Client: This site on Phloem protein 2 from Quercus mixes tryptophans and prolines with acidic side chains. How does an antibody Fv cover those greasy rings while satisfying the charges beside them?

The target sequence: MLFARELTIDWGDNSEYWIWTYDKDASGEDIEVAELLKVCWLKITGMIWTVNLSPGTLYEIIFVVKVKEGSNISNFPLHLIIGPQHLERITRHHSLEEDALGNWIEIQVGEFKMSPEMVGNLNFSLEEGTPEWKHGLLVKCAIIRPKN

The starting Fv: VH: DVQLQESGPSLVKPSQTLSLTCSVTGDLVSSNAWSWIRKFPGNRLEYMGYVHYGGRTVYNPSLKSRISITRDTSKNQYYLDLNSVTTEDTATYYCANGGGDYWGQGTLVTVSA VL: DIVLTQSPATLSVTPGNSVSLSCRASQSVGKLLHWYQQKSHESPRLLIKFRNQLLSGIPSRFSGSGSGTDFTLSINSVETEDFGMYFCQQLFGYTITFGGGTKLEIK

This is the structural model for those sequences.
Amino acid sequence: MLFARELTIDWGDNSEYWIWTYDKDASGEDIEVAELLKVCWLKITGMIWTVNLSPGTLYEIIFVVKVKEGSNISNFPLHLIIGPQHLERITRHHSLEEDALGNWIEIQVGEFKMSPEMVGNLNFSLEEGTPEWKHGLLVKCAIIRPKN
Amino acid sequence: DVQLQESGPSLVKPSQTLSLTCSVTGDLVSSNAWSWIRKFPGNRLEYMGYVHYGGRTVYNPSLKSRISITRDTSKNQYYLDLNSVTTEDTATYYCANGGGDYWGQGTLVTVSA
Amino acid sequence: DIVLTQSPATLSVTPGNSVSLSCRASQSVGKLLHWYQQKSHESPRLLIKFRNQLLSGIPSRFSGSGSGTDFTLSINSVETEDFGMYFCQQLFGYTITFGGGTKLEIK
């Protein structure tokens, strides 16, 4: 699990564009979450070190996100990307729906089977690169877990 | 409210660089995204690219080797440079904000020997 | 690049009648499609964002619909100031593109 503070959030340290608030984890501990105030280019990147992942296991990468009331983020198909890590870039698109309004939801970035060519640093991202202003996305964490 | 105005030459010779300025009032160049769009004879629009508040640029891949969009936040201006022009670059050039709600009046640039 | 095909290329209409303009994308663009109007000797004017969100100051006789690959701009009871070019724009990919336009002219 990568908490929001462990992600690279473009402009994430600028309070004109992002603010940092608190929420509760499953054990009731406070965790910092990132709230998008406004950006044109939305980019959130995570990196994992894959050496300890089980060979042959299918993994999925997930962002845990929420949509704030009044957000326009549902207008934008989000680009969800794994790589490149000297391999082909895997890209999905996901449009957030009303069920994300006020609820933490999981959005799957993609899947990968752990293999020798996947060893090393693996980047994954959530992006929207149009010059349209975006607001009202909350980011809690990213999760890398076995699928099965 | 927000106003944009293009300025620059109306005639450029082939192989030269087309250079245009967009002057912005009512908003800060440092605080938004800013685009260049052109309209060819025959009413075809082409999105050329944009620069945003952090200075990052996004270019149309068909222009990537020839285009540069820059800004001067102290003058509240942003710029288009298009290198190695041909007669096919003859068009009306527009500046606009990233959202497309504010456009300049457009400037016709003719590329001719 | 995502190609936007607008049809018809020219649409002749008597003022007071209603029209629909088509924009078809070569692949899905979700909701990320805008409509512009451009009259002779004027800059493009944004009418509609995100397929169906009418901008402030645009007359309510304009509306948009569709999603994915097929989009429509509708004008109820066309007025004389509505004649001109209409362009769709998609912003889904990293490359923003426009349709070829529809000319709305008086019949």
């Amino acid at each position: 699990m990568l908490f929001a503070r462990e992600l690279t959030i473009d402009w994430g340290d600028n309070s004109e564009y992002w603010i940092w608030t608190y929420d509760k984890d499953a054990s009731g501990e406070d965790i910092e979450v990132a709230e998008l105030l406004k950006v044109c280019w939305l980019k959130i990147t995570g990196m994992i070190w894959t050496v300890n992942l089980s060979p042959g296991t299918l993994y999925e990468i997930i962002f845990v996100v929420k949509v704030k009331e009044g957000s326009n983020i549902s207008n934008f198909p989000l680009h969800l990307i794994i790589g490149p890590q000297h391999l082909e870039r895997i890209t999905r698109h996901h449009s957030l729906e009303e069920d994300a309004l006020g609820n933490w939801i999981e959005i799957q970035v993609g899947e990968f089977k752990m293999s020798p060519e996947m060893v090393g640093n693996l980047n994954f991202s959530l992006e929207e690169g149009t010059p349209e202003w975006k607001h009202g996305l909350l980011v809690k964490c990213a999760i890398i877990r076995p699928k099965n | 409210d927000v106003q944009l105005q293009e300025s620059g030459p109306s005639l450029v010779k082939p192989s030269q660089t087309l250079s245009l300025t967009c002057s912005v009032t009512g908003d800060l160049v440092s605080s938004n995204a800013w685009s260049w769009i052109r309209k060819f004879p025959g009413n075809r629009l082409e999105y050329m690219g944009y620069v945003h508040y952090g200075g990052r640029t996004v270019y149309n891949p068909s222009l990537k080797s020839r285009i540069s969009i820059t800004r001067d936040t102290s003058k509240n201006q942003y710029y288009l440079d298009l290198n190695s022009v041909t007669t096919e670059d003859t068009a009306t050039y527009y500046c606009a904000n990233g959202g497309g709600d504010y456009w300049g009046q457009g400037t016709l640039v003719t590329v001719s020997a | 690049d995502i190609v936007l095909t607008q049809s018809p290329a020219t649409l002749s209409v008597t003022p007071g009648n209603s029209v629909s303009l088509s924009c078809r994308a070569s692949q899905s663009v979700g909701k990320l499609l805008h409509w512009y109007q451009q009259k002779s000797h004027e800059s493009p004017r944004l009418l509609i964002k995100f397929r169906n969100q009418l901008l402030s100051g645009i007359p309510s006789r304009f509306s948009g619909s569709g999603s994915g690959t097929d989009f429509t701009l509708s004008i109820n009871s066309v007025e004389t100031e509505d004649f001109g070019m209409y362009f769709c724009q998609q912003l889904f990919g990293y490359t923003i593109t426009f349709g070829g336009g529809t000319k709305l002219e008086i019949k």

Consultant: Every structure and effect here is a prediction, with no binding measurements involved. HC and LC mark the binder's heavy and light chains. Numbering runs sequentially along each chain, without an antibody scheme, and each variant is compared with the reference, the best design so far.

Client: What does LC L32S do? That CDR-L1 leucine rests against target F76 and P77.

Consultant: Predicted affinity increases, and this variant becomes the reference. The serine only grazes target N75 and P77. Reduced contact doesn't explain a gain, though a smaller side chain may relieve crowding.

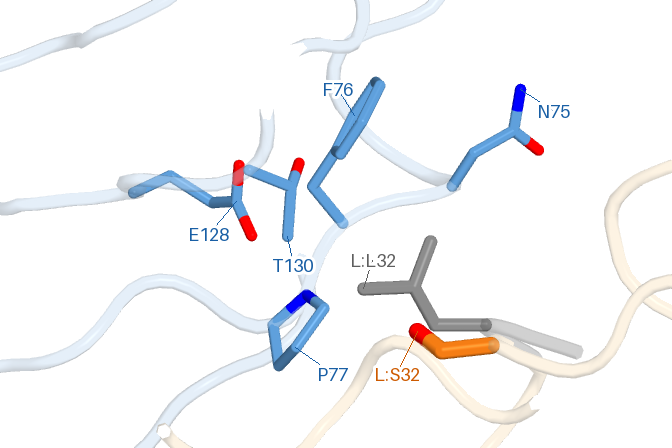
LC L32S, with the old side chain gray, the new one orange, and target residues including N75, F76 and P77 blue. Each close-up shows one of several predicted models, with close polar atoms joined by dashes; a bond that most other predictions lack is treated as absent in the text.

Client: How about HC R56Q with LC K31F? The CDR-H2 arginine forms a salt bridge with target D10, lies against W41 and sits near the like-charged K43. The CDR-L1 lysine brushes target S74 and N75.

Consultant: That variant is expected to be a weaker binder, so neither mutation stays. The glutamine keeps target W41 but loses the salt bridge, and the phenylalanine finds no lasting partner. HC H52 also replaces HC Y53 against target W11. Either mutation could be responsible.

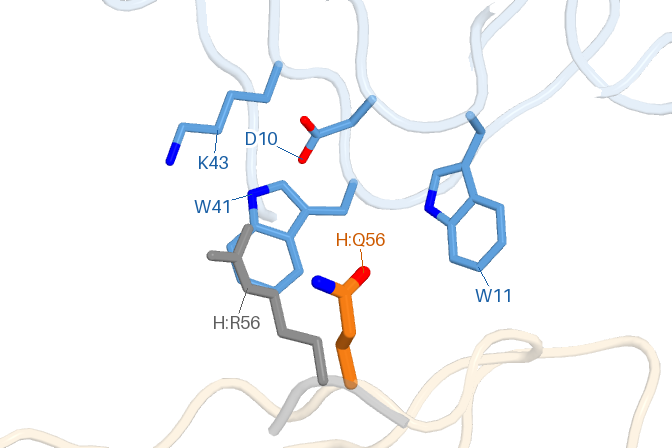
HC R56Q beside target D10, W11, W41 and K43.

Client: And HC G99E, in CDR-H3? The glycine hardly reaches target P131 and E132.

Consultant: Predicted affinity increases, and the mutation is carried forward. The glutamate lies against target E132 and W133 and hydrogen-bonds to the W133 backbone, while LC L91 gains contact with target E132. These additions seem to outweigh the cost of placing like charges close together.

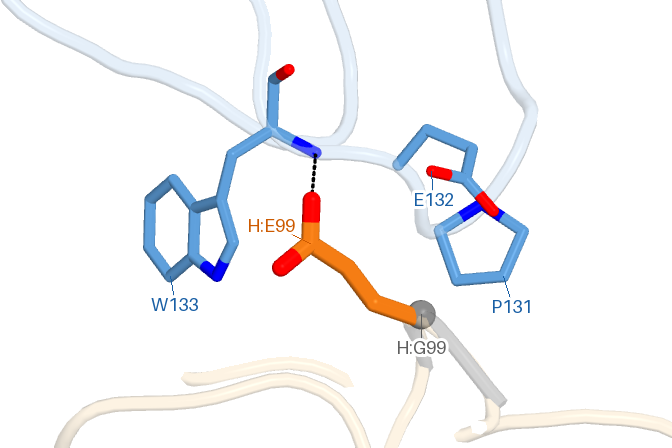
HC G99E with target P131, E132 and W133.

Client: HC N32, in CDR-H1, both touches and hydrogen-bonds to target W133. What happens with HC N32I?

Consultant: Predicted affinity decreases sharply, and the asparagine stays. Isoleucine still touches target W133, but its side chain cannot hydrogen-bond, and the bond from HC E99 to that tryptophan's backbone disappears too. Nonpolar contact alone is apparently a poor substitute here.

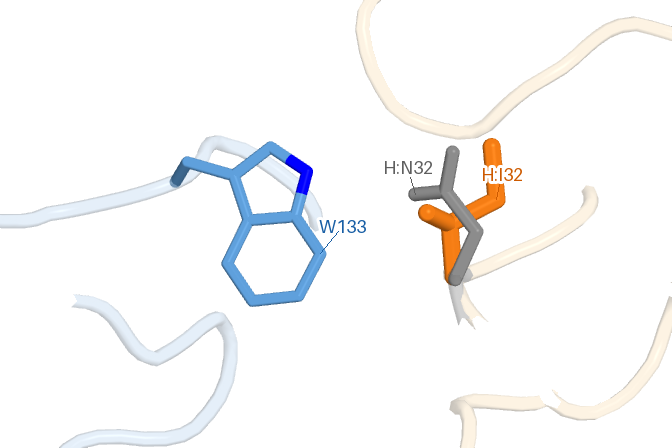
HC N32I next to target W133.

Client: What about HC G98L? This CDR-H3 glycine has only glancing contact with target P131 and E132.

Consultant: The variant is expected to be a much weaker binder and is set aside. No reliable bound arrangement emerges, so there are no new contacts to interpret. Leucine may need more room, or the loop may need a backbone shape that glycine allows.

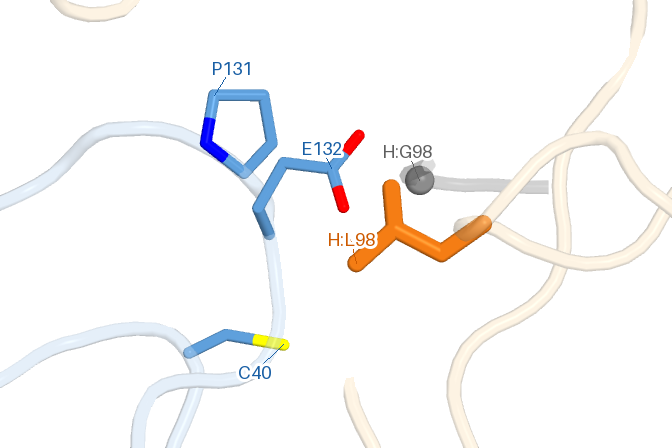
HC G98L near target C40, P131 and E132.

Client: HC A33, in CDR-H1, sits against target P131. How does HC A33L fare?

Consultant: There is a large decrease in predicted affinity, so alanine remains. Leucine reaches target C40 as well as P131, and HC H52 picks up target W11 and W41. However, HC Y50 loses target T130, and HC E99 loses its bond to the target W133 backbone. The bulk probably displaces its neighbors.

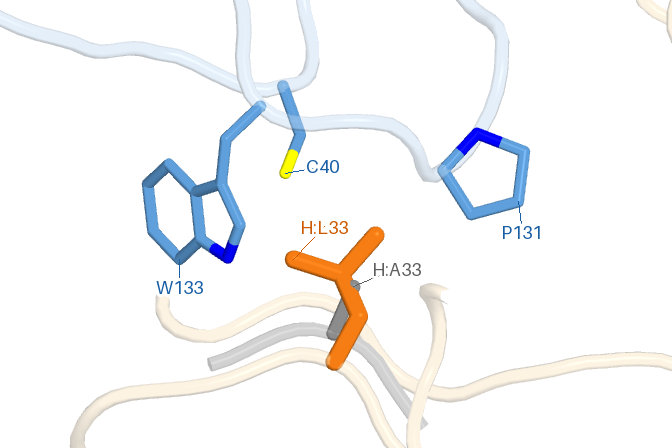
HC A33L with target C40, P131 and W133.

Client: Suppose HC Y50V comes with LC G30Y. The CDR-H2 tyrosine hydrogen-bonds to the backbone of target G129 and touches T130 and P131. The CDR-L1 glycine has no consistent contact.

Consultant: Together they give what is expected to be a stronger binder, and both enter the reference. The valine just skims target P131, and HC A33 and LC L91 lose target P131 and T130, respectively. The new LC tyrosine, though, settles against target P77 and H93. Aromatic rings suit proline and histidine surfaces, so that may repay the losses, but neither mutation can be credited separately.

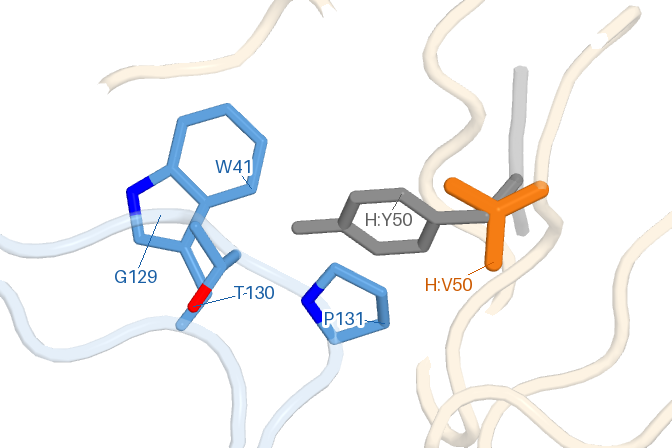
HC Y50V among target W41, G129, T130 and P131.

Client: What does HC G98L do in this reference, where the glycine still grazes target P131 and E132?

Consultant: Predicted affinity again decreases steeply, and glycine stays. This time leucine contacts target P131, E132 and W133. Some hydrogen bonds appear nearby, but HC N32 no longer rests against target W133, nor HC E99 against target E132. Accommodating the side chain seems to disturb the surrounding fit.

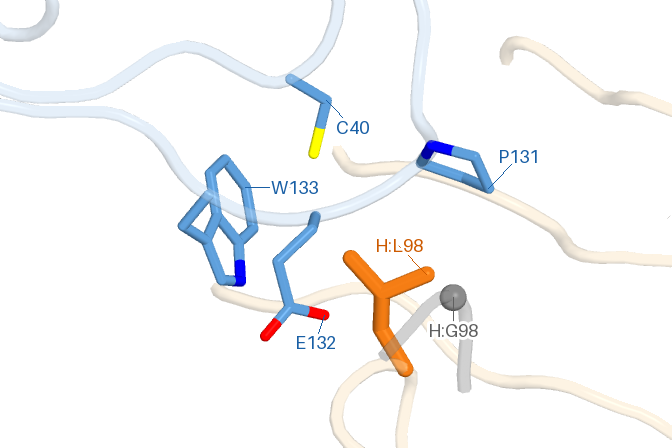
HC G98L with target C40, P131, E132 and W133.

Client: And LC Y94F? This CDR-L3 tyrosine hydrogen-bonds to target E127 in the starting design, but only brushes it in the reference.

Consultant: Predicted affinity is essentially unchanged, so the reference stands. Phenylalanine makes no persistent contact, which suggests that the tyrosine's hydroxyl contributes little by this stage.

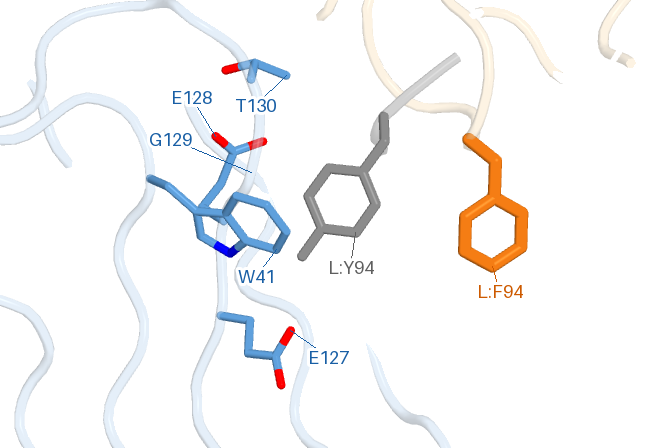
LC Y94F near target W41 and E127 through T130.

Client: What about HC G98D with LC K49R? The glycine lightly touches target P131 and E132, and the framework lysine forms a salt bridge with E132.

Consultant: A far weaker binder is expected, and both mutations are dropped. The complex is too uncertain to assign contacts. Aspartate might crowd the loop or repel target E132, but the arginine's share is unknown.

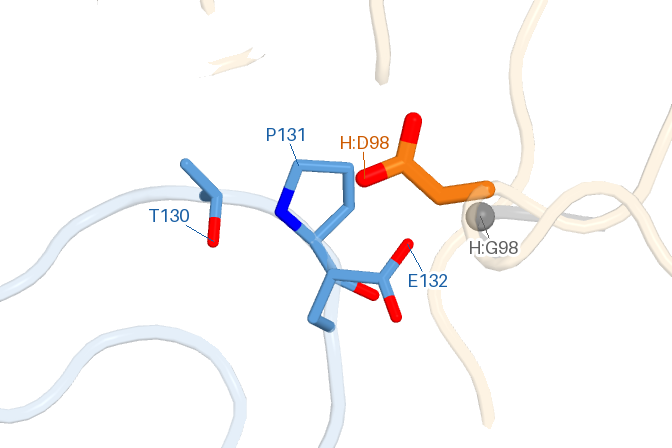
HC G98D, laid onto the earlier design's pose, with target T130, P131 and E132.

Client: How does HC G98H do alone, replacing that same faint contact with target P131 and E132?

Consultant: Predicted affinity decreases greatly, leaving the reference as it is. Again the binder has no dependable placement. As with leucine, I suspect limited space or a need for glycine's flexibility.

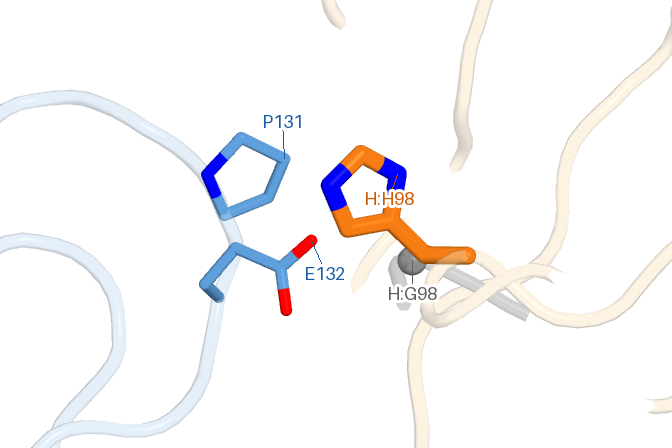
HC G98H beside target P131 and E132.

Client: Take HC Y53S with LC F50H. The CDR-H2 tyrosine nestles among target W11, Y17, C40 and W133 and hydrogen-bonds to the C40 backbone. The CDR-L2 phenylalanine meets target N75, F76 and E132.

Consultant: Predicted affinity decreases, and the pair is not kept. Serine retains only a light touch on target Y17 and W133. Histidine keeps target N75 and F76 and hydrogen-bonds to E132, but LC H34 loses its own bond to that glutamate, and LC L91 its contact. Emptying the aromatic cluster plausibly costs more than new contacts elsewhere return, although the histidine may contribute.

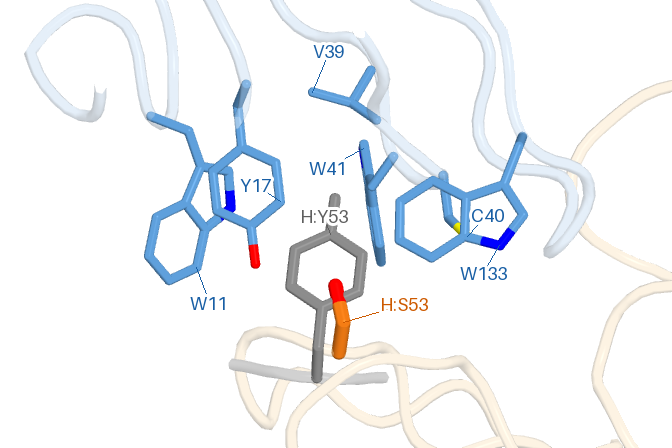
HC Y53S among target W11, Y17, C40, W41 and W133.

Client: What of LC K31R? The lysine now skims target S74, N75 and E97.

Consultant: The variant is expected to bind about as well as the reference, which stays. Arginine forms a salt bridge with target E97, but the cost of shedding water and fixing a flexible side chain may cancel the attraction.

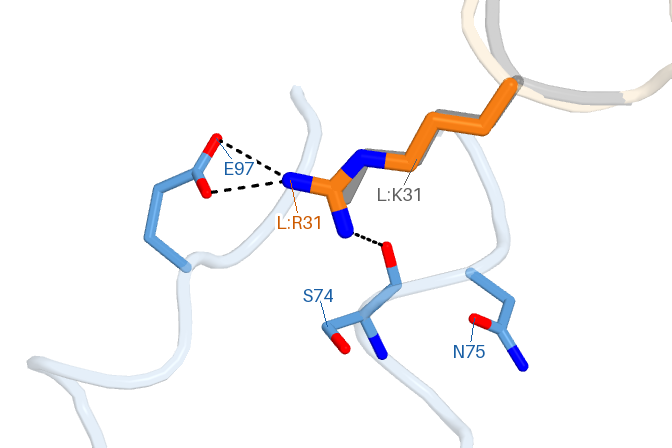
LC K31R with target S74, N75 and E97.

Client: And HC G98I with HC E99D? The glycine grazes target P131 and E132, while the glutamate lies against target E132 and W133 and bonds to the latter's backbone.

Consultant: Predicted affinity decreases by a wide margin, so neither is retained. Isoleucine contacts target C40, P131 and W133. The shorter aspartate loses the glutamate's close fit and hydrogen bond, yet remains near the negative charge of target E132. Both mutations could hurt.

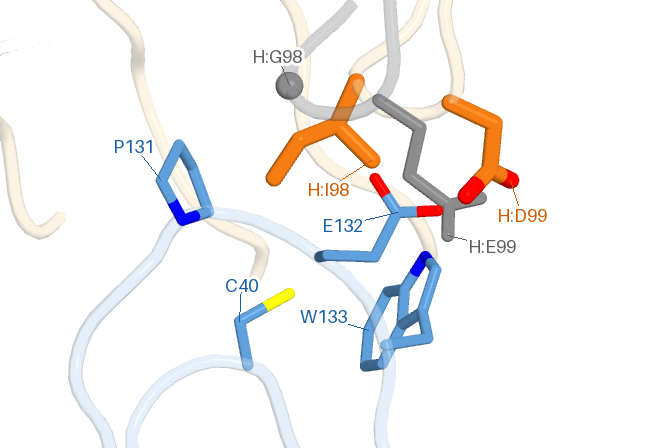
HC G98I and HC E99D with target C40, P131, E132 and W133.

Client: How about LC F50M with LC Y94F? The phenylalanine rests on target N75, F76 and E132, and the tyrosine brushes target E127.

Consultant: This is expected to be a much weaker binder, and the reference holds. Methionine meets the same target residues, while LC F94 has no regular partner, so the contacts don't explain the drop. Since LC Y94F alone is neutral, suspicion falls on the methionine, perhaps because a flat, rigid ring fits better there.

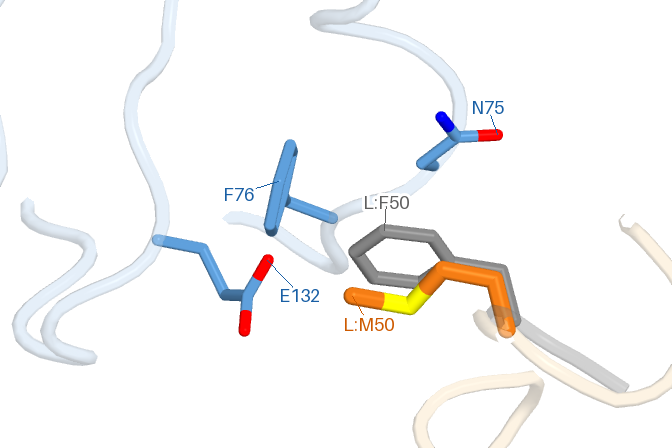
LC F50M beside target N75, F76 and E132.

Client: What does HC R56M do, given the arginine's salt bridge with target D10 and contact with W41?

Consultant: Predicted affinity stays about level, and the reference keeps arginine. Methionine still lies against target W41 without the salt bridge. That bridge thus looks dispensable, and its loss alone probably doesn't explain the result for HC R56Q with LC K31F.

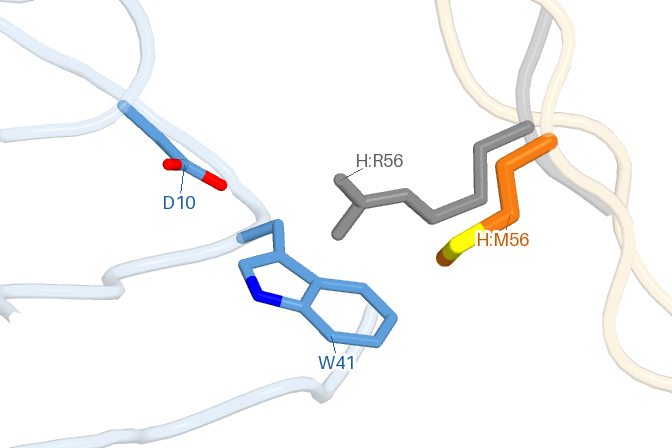
HC R56M with target D10 and W41.

Client: Which design comes out best overall?

Consultant: The one carrying LC L32S, HC G99E, HC Y50V and LC G30Y, which is expected to be a far stronger binder than the starting Fv and has a confidently predicted interface.

Its sequence: VH: DVQLQESGPSLVKPSQTLSLTCSVTGDLVSSNAWSWIRKFPGNRLEYMGVVHYGGRTVYNPSLKSRISITRDTSKNQYYLDLNSVTTEDTATYYCANGEGDYWGQGTLVTVSA VL: DIVLTQSPATLSVTPGNSVSLSCRASQSVYKSLHWYQQKSHESPRLLIKFRNQLLSGIPSRFSGSGSGTDFTLSINSVETEDFGMYFCQQLFGYTITFGGGTKLEIK

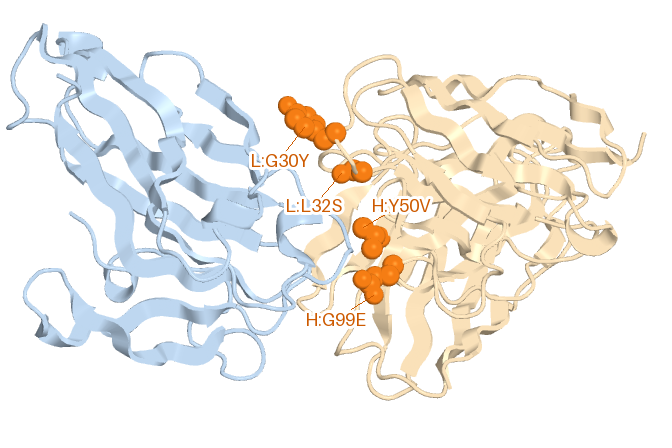
The whole final complex, with the target pale blue, the binder pale orange, and side chains that differ from the start as orange spheres.

Client: So what does this target want from a binder?

Consultant: The predictions favor a close, hydrogen-bonded fit around target P131, E132 and W133. HC N32 and HC E99 bond to the tryptophan, LC H34 and LC K49 supply a hydrogen bond and a positive charge for the glutamate, and LC I96 covers the proline.

Around that loop, they favor aromatic side chains: HC Y53 among target W11, Y17, C40 and W133, LC F50 against target N75 and F76, and LC Y30 with LC F92 over target P77 and H93. That preference rests on contacts and paired mutations, so it is less certain. A small serine suits LC position 32, valine works at HC position 50 alongside LC Y30, and either arginine or methionine at HC position 56 can cover target W41.

They argue against replacing HC G98, adding bulk at HC A33, or making HC N32 nonpolar, and they show little reward for salt bridges to target D10 or E97.